# Nanobody design against a DJ-1/PfpI domain-containing protein

Target sequence: MPRALVAISEGSEELEAIGVIDVLRRAKVNVTVASVDKTKTVKCARGSVLTADALMKDVSTKEYDAVVLPGGMPGAEHLRDCSALIDLLKRQKESGKIYAAICASPAVVFAHHHLIDGIPATCYPSFREEIEEWKNHKVVVSDNCSTSQGPGTAIDFALQLVASLCGEEVRDKVAKGLLY

Starting nanobody (numbered sequentially, without an antibody scheme): EVQLQASGGGFVQPGGSLRLSCAASGYTLDSDIIGWFRQAPGKEREFVSAILPDFGDFTYYADSVKGRFTISRDNSKNTVYLQMNSLRAEDTATYYCAPVFFRSSGGFRPEEYYWGQGTQVTVSS

Folding the sequences together gives this model.
């Protein structure tokens, strides 16, 4: 069973976070929702309140097949500044395991920490100058890095993660069940 | 030709208030980061404030204006506002607005193609 971590913080984009969590769980992925804040309960960018499964500091040393970052502001900045999460992302990149981000987070987190230097990626368009090889696609897959553009591409992004973790047949079955 | 026109400047006493408007025709502001900048004679253009699109109207302020200025967006009027309170002589400048790109160093790079003439703010007793 694949294991994934989805990071959240105060100001995370709740549609992107929940969209990824829901779709991955439909694919039978073992998802841990981790807060980078001091508390498990966070208020998202549009006012939804989410309670994480764990604090990042307590789960960041475990191994994951995928680590996924939602966007949102200031959520992306909080993720950028969490050293435990950044160390985990560096291990993902080095080990060939999936690291993925959507919306503001590919620019604010991945580009900032040099996790996508010289590879194709995407983000919310107003952040594109931070990405050296920015592509205007809903989802961009570069080896073990997946990126996407925003709330309206969150399901495309999550289904691509299902394909990468579980295979195309599982992705297609999940998409059919979503009526996607 | 599309430009973002700043307006609402004027002459005001120290401690006074002004509200600037940033409006465009032929350009929809609601999908971009919109930033305010100012330039005093003989000085470099400096960042004042920015407001993000579709991020809960998340805002940024230069330290020199934090607590005194408030940026806001009204998408129904295709307009961004800068409410300037507790004005000081040092706020005297021409104010400009433009779409901007986010920079990881905490700054914003304006799309200079969209600069209008700006609006003059003069704070003097």
């Amino acid at each position: 069973m694949p294991r994934a971590l989805v990071a959240i913080s105060e100001g995370s984009e709740e549609l992107e976070a929940i969209g990824v969590i829901d779709v991955l769980r439909r694919a039978k992925v073992n998802v841990t929702v981790a807060s980078v804040d001091k508390t498990k309960t966070v208020k998202c960018a549009r006012g939804s309140v989410l309670t994480a499964d764990a604090l990042m500091k307590d789960v960041s040393t475990k191994e994951y097949d995928a680590v996924v970052l939602p966007g949102g502001m200031p959520g992306a900045e909080h993720l950028r500044d969490c050293s435990a999460l950044i160390d985990l992302l560096k291990r993902q990149k080095e080990s060939g395991k999936i690291y993925a981000a959507i919306c503001a987070s590919p620019a604010v987190v991945f580009a900032h920490h040099h996790l996508i230097d010289g590879i194709p990626a995407t983000c919310y368009p107003s952040f594109r100058e931070e990405i050296e090889e920015w592509k205007n696609h809903k989802v961009v897959v570069s080896d073990n890095c997946s990126t996407s553009q925003g709330p309206g591409t969150a399901i495309d992004f999550a289904l691509q993660l299902v394909a990468s973790l579980c295979g195309e047949e599982v992705r297609d079955k999940v998409a059919k069940g979503l009526l996607y | 030709e599309v430009q973002l026109q700043a307006s609402g400047g004027g002459f005001v006493q120290p401690g006074g208030s002004l509200r600037l408007s940033c409006a465009a025709s032929g350009y929809t502001l609601d999908s971009d980061i919109i930033g305010w900048f100012r330039q005093a004679p003989g000085k470099e253009r400096e960042f004042v404030s920015a407001i993000l699109p579709d991020f809960g109207d998340f805002t940024y302020y230069a330290d020199s204006v934090k607590g005194r200025f408030t940026i806001s967006r009204d998408n129904s009027k295709n307009t961004v506002y800068l409410q300037m309170n507790s004005l000081r002589a040092e706020d005297t400048a021409t104010y400009y607005c433009a779409p901007v790109f986010f920079r990881s160093s905490g700054g914003f790079r304006p799309e200079e193609y969209y600069w209008g003439q700006g609006t003059q703010v003069t704070v003097s007793s």

All structures and outcomes described here were computed, and none was measured experimentally.

## Round 1

Ile33Glu, Phe55Trp and Phe102Val altered three hydrophobic binder residues. On the target, Ile33 touched Ser126, Phe102 met Val108 and Phe127, and Phe55 nestled among Gly72, Met73, Cys103, Ala104, Tyr124 and Phe127. The variant was a far poorer predicted binder and could not be placed reliably. Disrupted packing was a plausible cause, though no single replacement could be blamed.

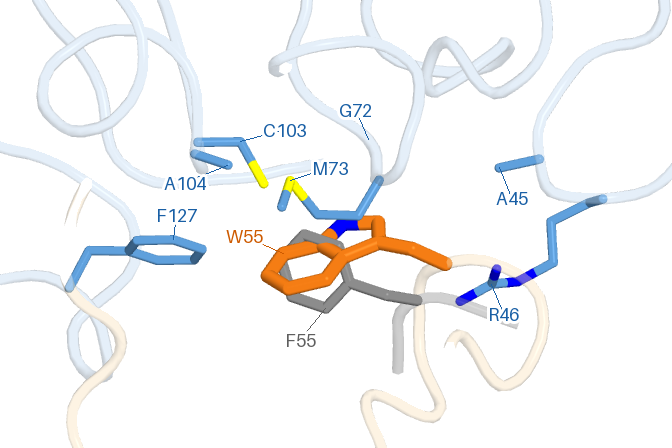
Phe55Trp near target Met73, Cys103 and Phe127, with the old side chain gray, the new one orange and target residues blue. Each close-up shows one of several predicted models, with close polar atoms joined by dashes; the description keeps to bonds found in a majority of the models.

## Round 2

Gly56Asn added a side chain in CDR2, where glycine only grazed target Arg46. This was predicted to strengthen binding and was kept. Asn56 hydrogen-bonded to the backbone of target Ala45, suggesting that its amide supplied a useful polar anchor.

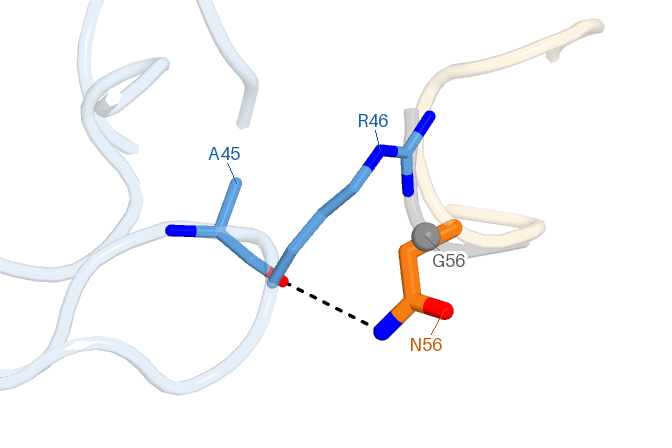
Gly56Asn beside target Ala45 and Arg46.

## Round 3

Phe55Glu, Asn56Tyr and Phe102Leu replaced the pocket-filling ring, the new partner of target Ala45, and the ring against target Val108 and Phe127. Together they were expected to hurt badly. No dependable complex emerged; placing a charge in a largely nonpolar pocket may have contributed.

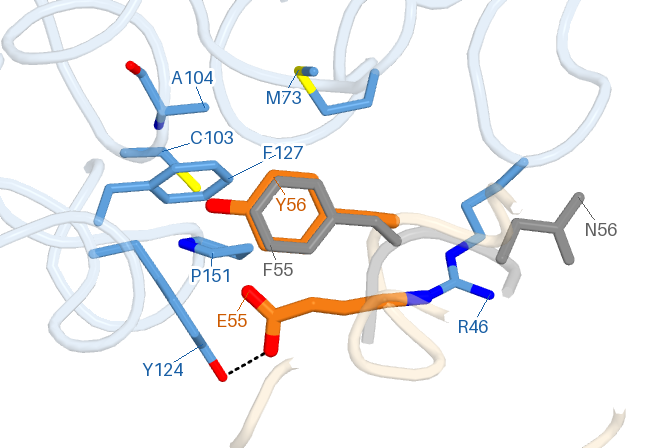
Phe55Glu and Asn56Tyr near target Arg46, Met73 and Tyr124.

## Round 4

Phe55Ser alone removed the CDR2 ring from the pocket around target Met73 and Phe127. Predicted binding weakened. Ser55 merely brushed target Arg46, while binder Phe101 gained contact with target Ser126 and binder Ser104 left target His112. Serine was probably too small and polar to fill the pocket.

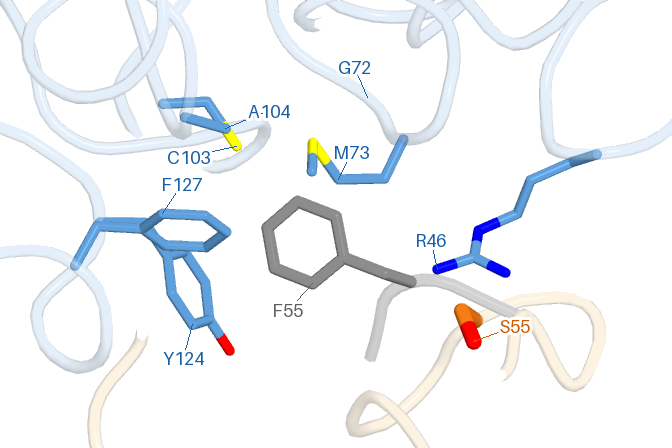
Phe55Ser amid target Arg46, Met73, Tyr124 and Phe127.

## Round 5

Phe58Tyr added a hydroxyl to a CDR2 ring resting against target Met73 and Pro74. The result was a better predicted binder and became the best design so far. Tyr58 retained both contacts and hydrogen-bonded to target Glu77, apparently gaining a polar interaction without sacrificing packing.

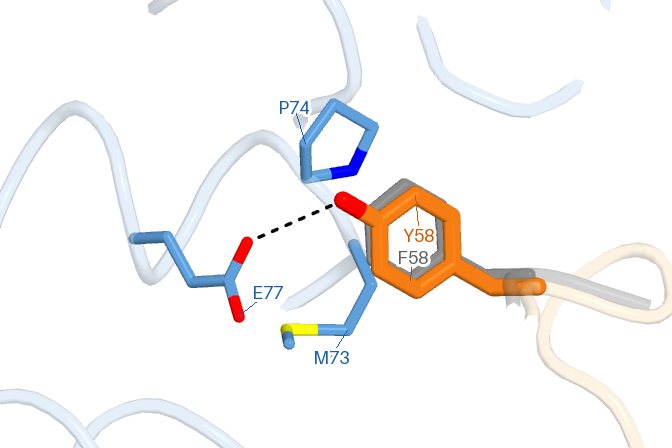
Phe58Tyr with target Met73, Pro74 and Glu77.

## Round 6

Phe101Lys, Phe102Met and Arg103Tyr changed consecutive CDR3 residues. Phe101 lay against target Arg128 and Glu129, Phe102 against target Val108 and Phe127 with a backbone hydrogen bond to Ser126, and Arg103 formed salt bridges with target Glu129 and Glu130. The set was predicted to weaken binding sharply. Its placement was uncertain, perhaps because aromatic packing and charge pairing were disturbed together.

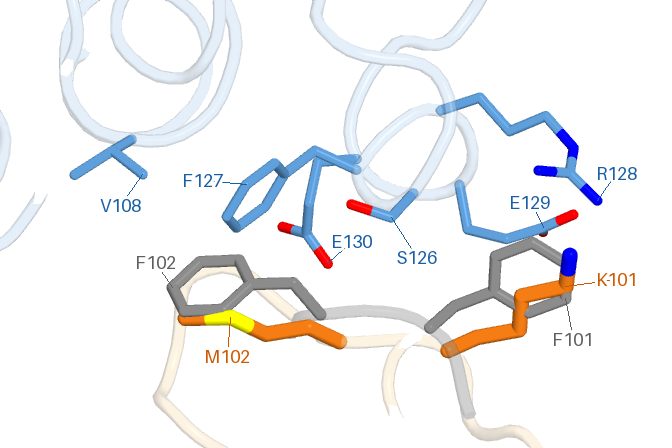
Phe101Lys and Phe102Met along target Ser126 to Glu130.

## Round 7

Asn56Gln, Arg103Lys and Ser104Met came next. Asn56 now only skimmed target Ala45 and Arg46, Arg103 paired with target Glu129 and Glu130, and Ser104 hydrogen-bonded to Glu130. The combination was expected to hurt.

Gln56 made only faint contacts, Lys103 preserved the salt bridges, and Met104 traded hydrogen bonds for packing against target His112 and Glu130. Binder Ser31 and Ile33 gained contacts, but Phe55 lost target Met73, Ala104 and Phe127, which may have outweighed those gains.

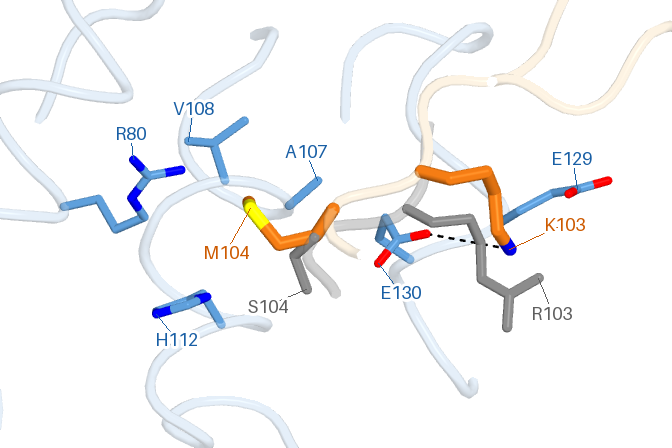
Arg103Lys and Ser104Met near target His112, Glu129 and Glu130.

## Round 8

Asn56His, Ser104His and Arg109Glu replaced a light contact with target Ala45 and Arg46, hydrogen bonds to target Glu130, and a salt bridge to target Glu129, respectively. A much poorer predicted binder resulted, with no trustworthy binding geometry. Reversing the charge opposite Glu129 could have introduced repulsion.

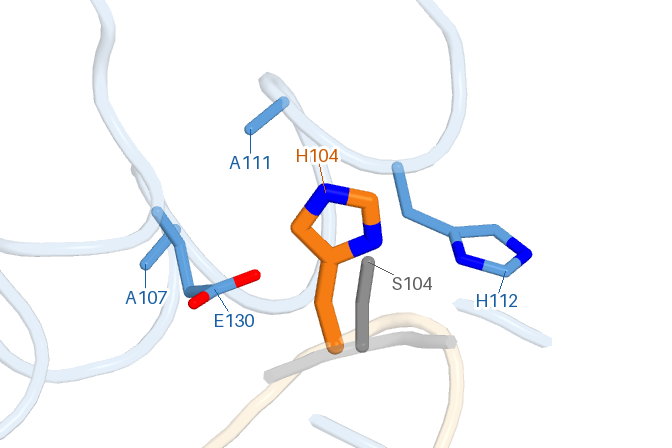
Ser104His near target His112 and Glu130.

## Round 9

Ile33Leu, Leu52Phe and Arg109Ile affected the binder residues touching target Ser126, Met73 and Glu129, respectively. They were expected to hurt considerably. Leu33 still met Ser126, Phe52 lay against target Phe127 instead of Met73, and Ile109 had no lasting partner. The missing salt bridge was one likely cost.

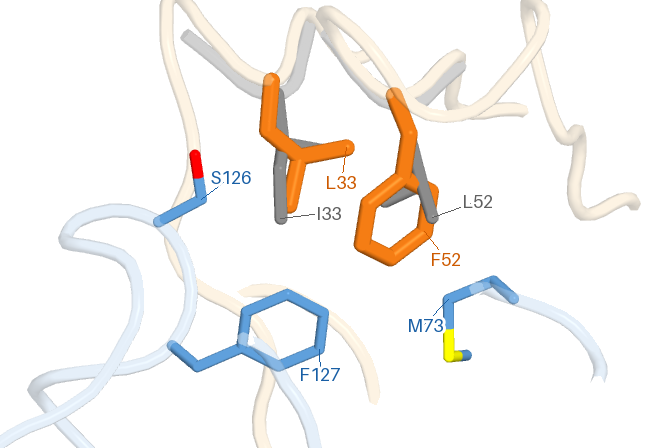
Ile33Leu and Leu52Phe with target Met73, Ser126 and Phe127.

## Round 10

Pro53Arg, Asn56Phe and Tyr58Pro all fell in CDR2. Pro53 lightly touched target Tyr124 and Ser126, Asn56 grazed target Ala45 and Arg46, and Tyr58 engaged target Met73, Pro74 and Glu77. Binding was predicted to weaken greatly, and the complex could not be modelled with confidence. Proline could supply neither tyrosine's ring nor its hydroxyl, and moving a proline may have distorted the loop.

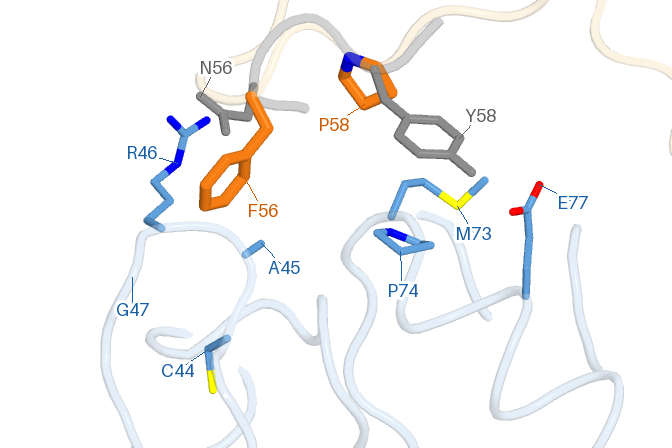
Asn56Phe and Tyr58Pro, overlaid on the earlier design's pose, near target Ala45, Met73 and Glu77.

## Round 11

Asp54Glu, Phe55Arg and Phe101Glu altered the salt-bridge partner of target Arg46, the pocket-filling ring, and the ring against target Arg128 and Glu129. This was a far poorer predicted binder that settled into no reliable orientation. Charged side chains probably substituted badly for the two rings.

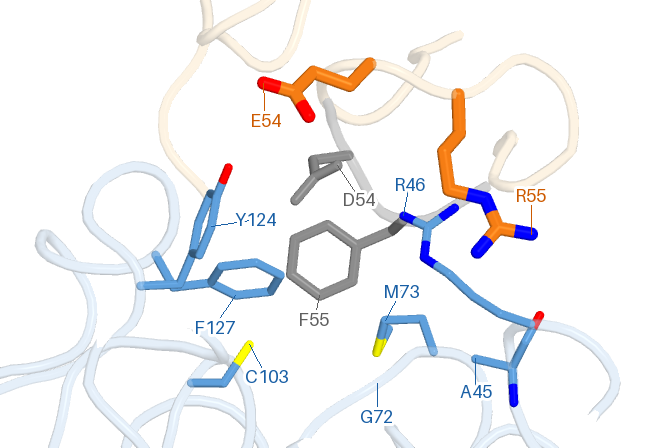
Asp54Glu and Phe55Arg, overlaid on the earlier design's pose, near target Arg46, Met73 and Tyr124.

## Round 12

Asp54Glu returned with Val100His and Ser104Leu. Asp54 paired with target Arg46, Val100 had no persistent target partner, and Ser104 hydrogen-bonded to target Glu130. The trio was predicted to weaken binding substantially.

Glu54 and Leu104 kept their backbone hydrogen bonds and met target Tyr124 and Val108, respectively, while His100 stayed out of contact. Both polar side-chain interactions disappeared, as did binder Leu52's contact with target Met73. These losses may have outweighed the added packing.

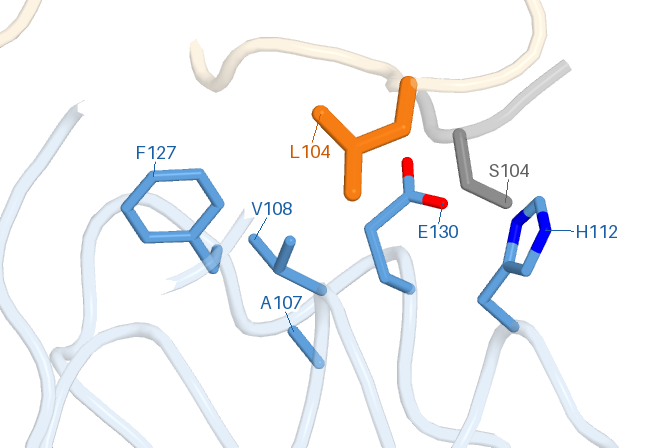
Ser104Leu near target Val108, His112 and Glu130.

## Round 13

Val100Ala, Arg103Lys and Ser104Lys changed a noncontacting CDR3 residue, the partner of target Glu129 and Glu130, and the serine bonded to Glu130. The combination was expected to help and was carried forward.

Ala100 remained out of contact, Lys103 kept both salt bridges, and Lys104 lay against Glu130, retaining the backbone hydrogen bond. Binder Phe101 also reached target Ser126. Extra positive charge may have suited this acidic patch, although no replacement was isolated.

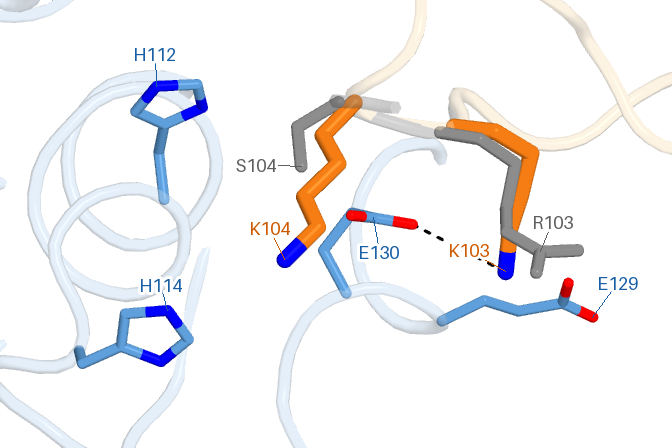
Arg103Lys and Ser104Lys near target His112, Glu129 and Glu130.

## Round 14

Ile33Glu, Asp54Ala and Tyr58Trp replaced a contact with target Ser126, the salt bridge to target Arg46, and the ring bonded to target Glu77. Predicted binding was much weaker.

Glu33 hydrogen-bonded to Ser126, and Ala54 met target Tyr124 but held Arg46 only through a backbone hydrogen bond. Trp58 still covered target Met73 and Pro74 without bonding to Glu77, and binder Leu52 lost Met73. The new contacts apparently could not offset these combined losses.

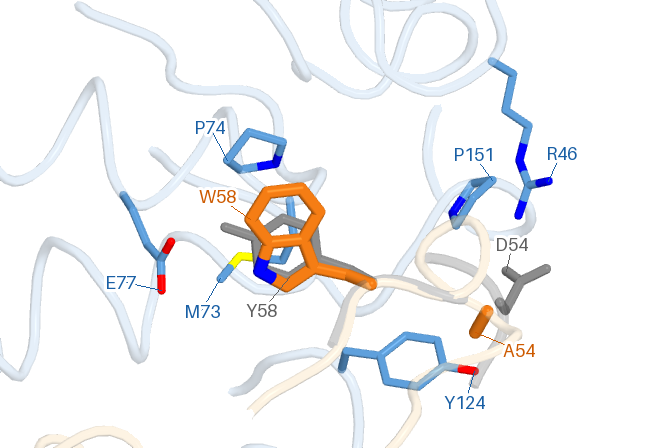
Asp54Ala and Tyr58Trp near target Arg46, Met73 and Glu77.

## Round 15

Ser31Ile changed a CDR1 residue that had no consistent contact with the target. It was expected to make little difference and was not kept. Ile31 also stayed clear of the target, which probably explained the indifference.

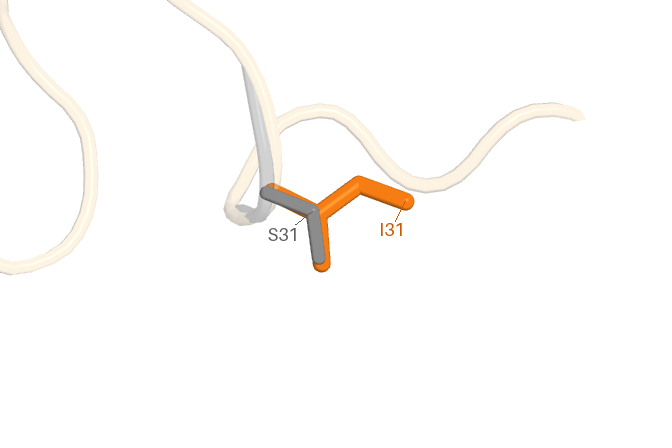
Ser31Ile, with no target residue close enough to be drawn.

## Round 16

Ile34Met, Pro53Ile and Phe102Tyr were combined. Ile34 made no regular target contact, Pro53 skimmed target Tyr124 and Ser126, and Phe102 lay against target Val108, Phe127 and Glu130, with a backbone bond to Ser126. The variant was a better predicted binder and replaced the best design so far.

Tyr102 preserved those interactions, while Met34 and Ile53 had no stable target partners. Binder Asp32 and Asp54 gained hydrogen bonds to target Ser126 and Tyr124, respectively, although Asp54 lost its salt bridge and Leu52 its packing against target Met73. The benefit may have come indirectly, through loop rearrangement.

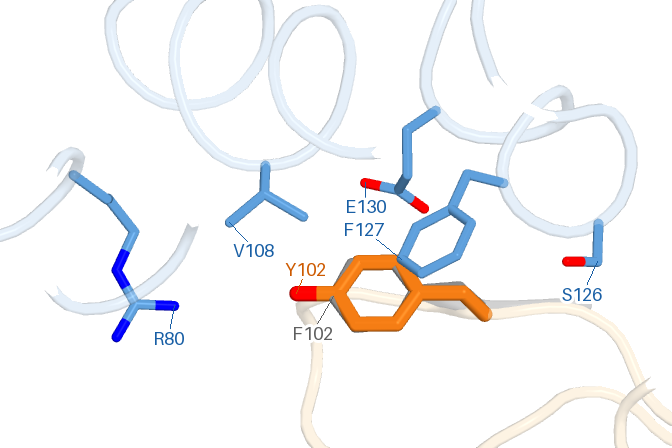
Phe102Tyr near target Val108, Ser126, Phe127 and Glu130.

## Round 17

Leu52Ser, Phe101Leu and Tyr102Asp replaced a residue grazing target Met73 and Phe127 and the two CDR3 rings spanning target Val108 and Ser126 to Glu130. They were expected to hurt severely. No credible complex was obtained, possibly reflecting lost aromatic packing and a negative charge near Glu130.

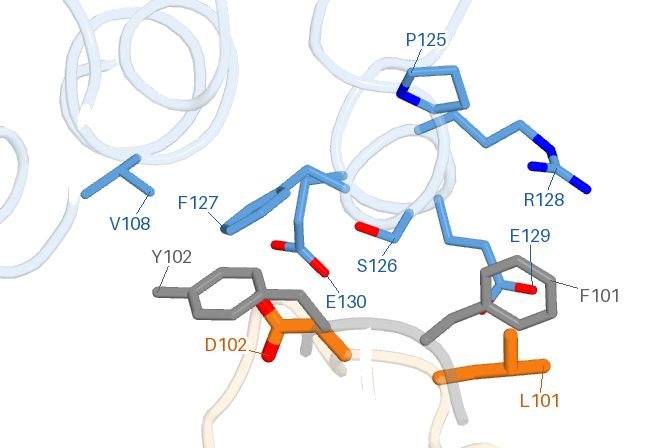
Phe101Leu and Tyr102Asp, overlaid on the earlier design's pose, near target Val108 and Ser126 to Glu130.

## Final design

The round 16 design was the best overall, a far better predicted binder than the start, with a confidently modelled interface. It carried Ile34Met, Pro53Ile, Gly56Asn, Phe58Tyr, Val100Ala, Phe102Tyr, Arg103Lys and Ser104Lys.

Final sequence: EVQLQASGGGFVQPGGSLRLSCAASGYTLDSDIMGWFRQAPGKEREFVSAILIDFNDYTYYADSVKGRFTISRDNSKNTVYLQMNSLRAEDTATYYCAPAFYKKSGGFRPEEYYWGQGTQVTVSS

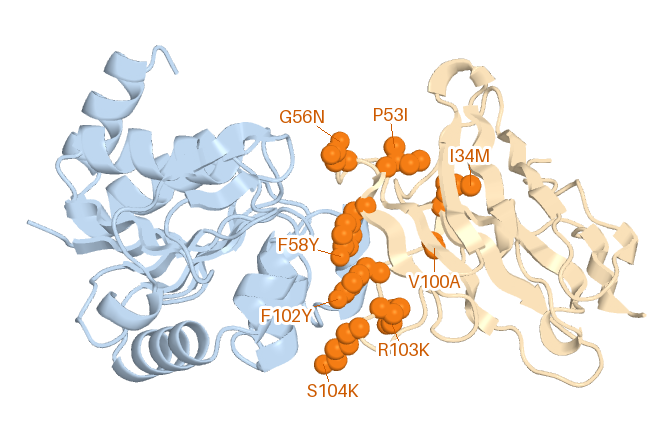
The final complex, with the target pale blue, the binder pale orange and side chains differing from the start as orange spheres.

The predictions favored phenylalanine at binder position 55, filling the pocket around target Met73, Tyr124 and Phe127. Nearby, they favored Asn56 for bonding to the target Ala45 backbone and Tyr58 for combining ring packing with a hydrogen bond to target Glu77, which framework Tyr60 also engaged. Binder Asp54 supplied polar contacts with target Arg46 and Tyr124, while Asp32 and Ile33 met target Ser126.

In CDR3, the predictions favored aromatic rings at 101 and 102 and positive side chains at 103, 104 and 109, facing target Glu129 and Glu130, although this evidence came from combined replacements. They argued against shrinking or charging Phe55, removing the CDR3 rings or the Tyr58 hydroxyl, and placing negative charge opposite the target's acidic patch.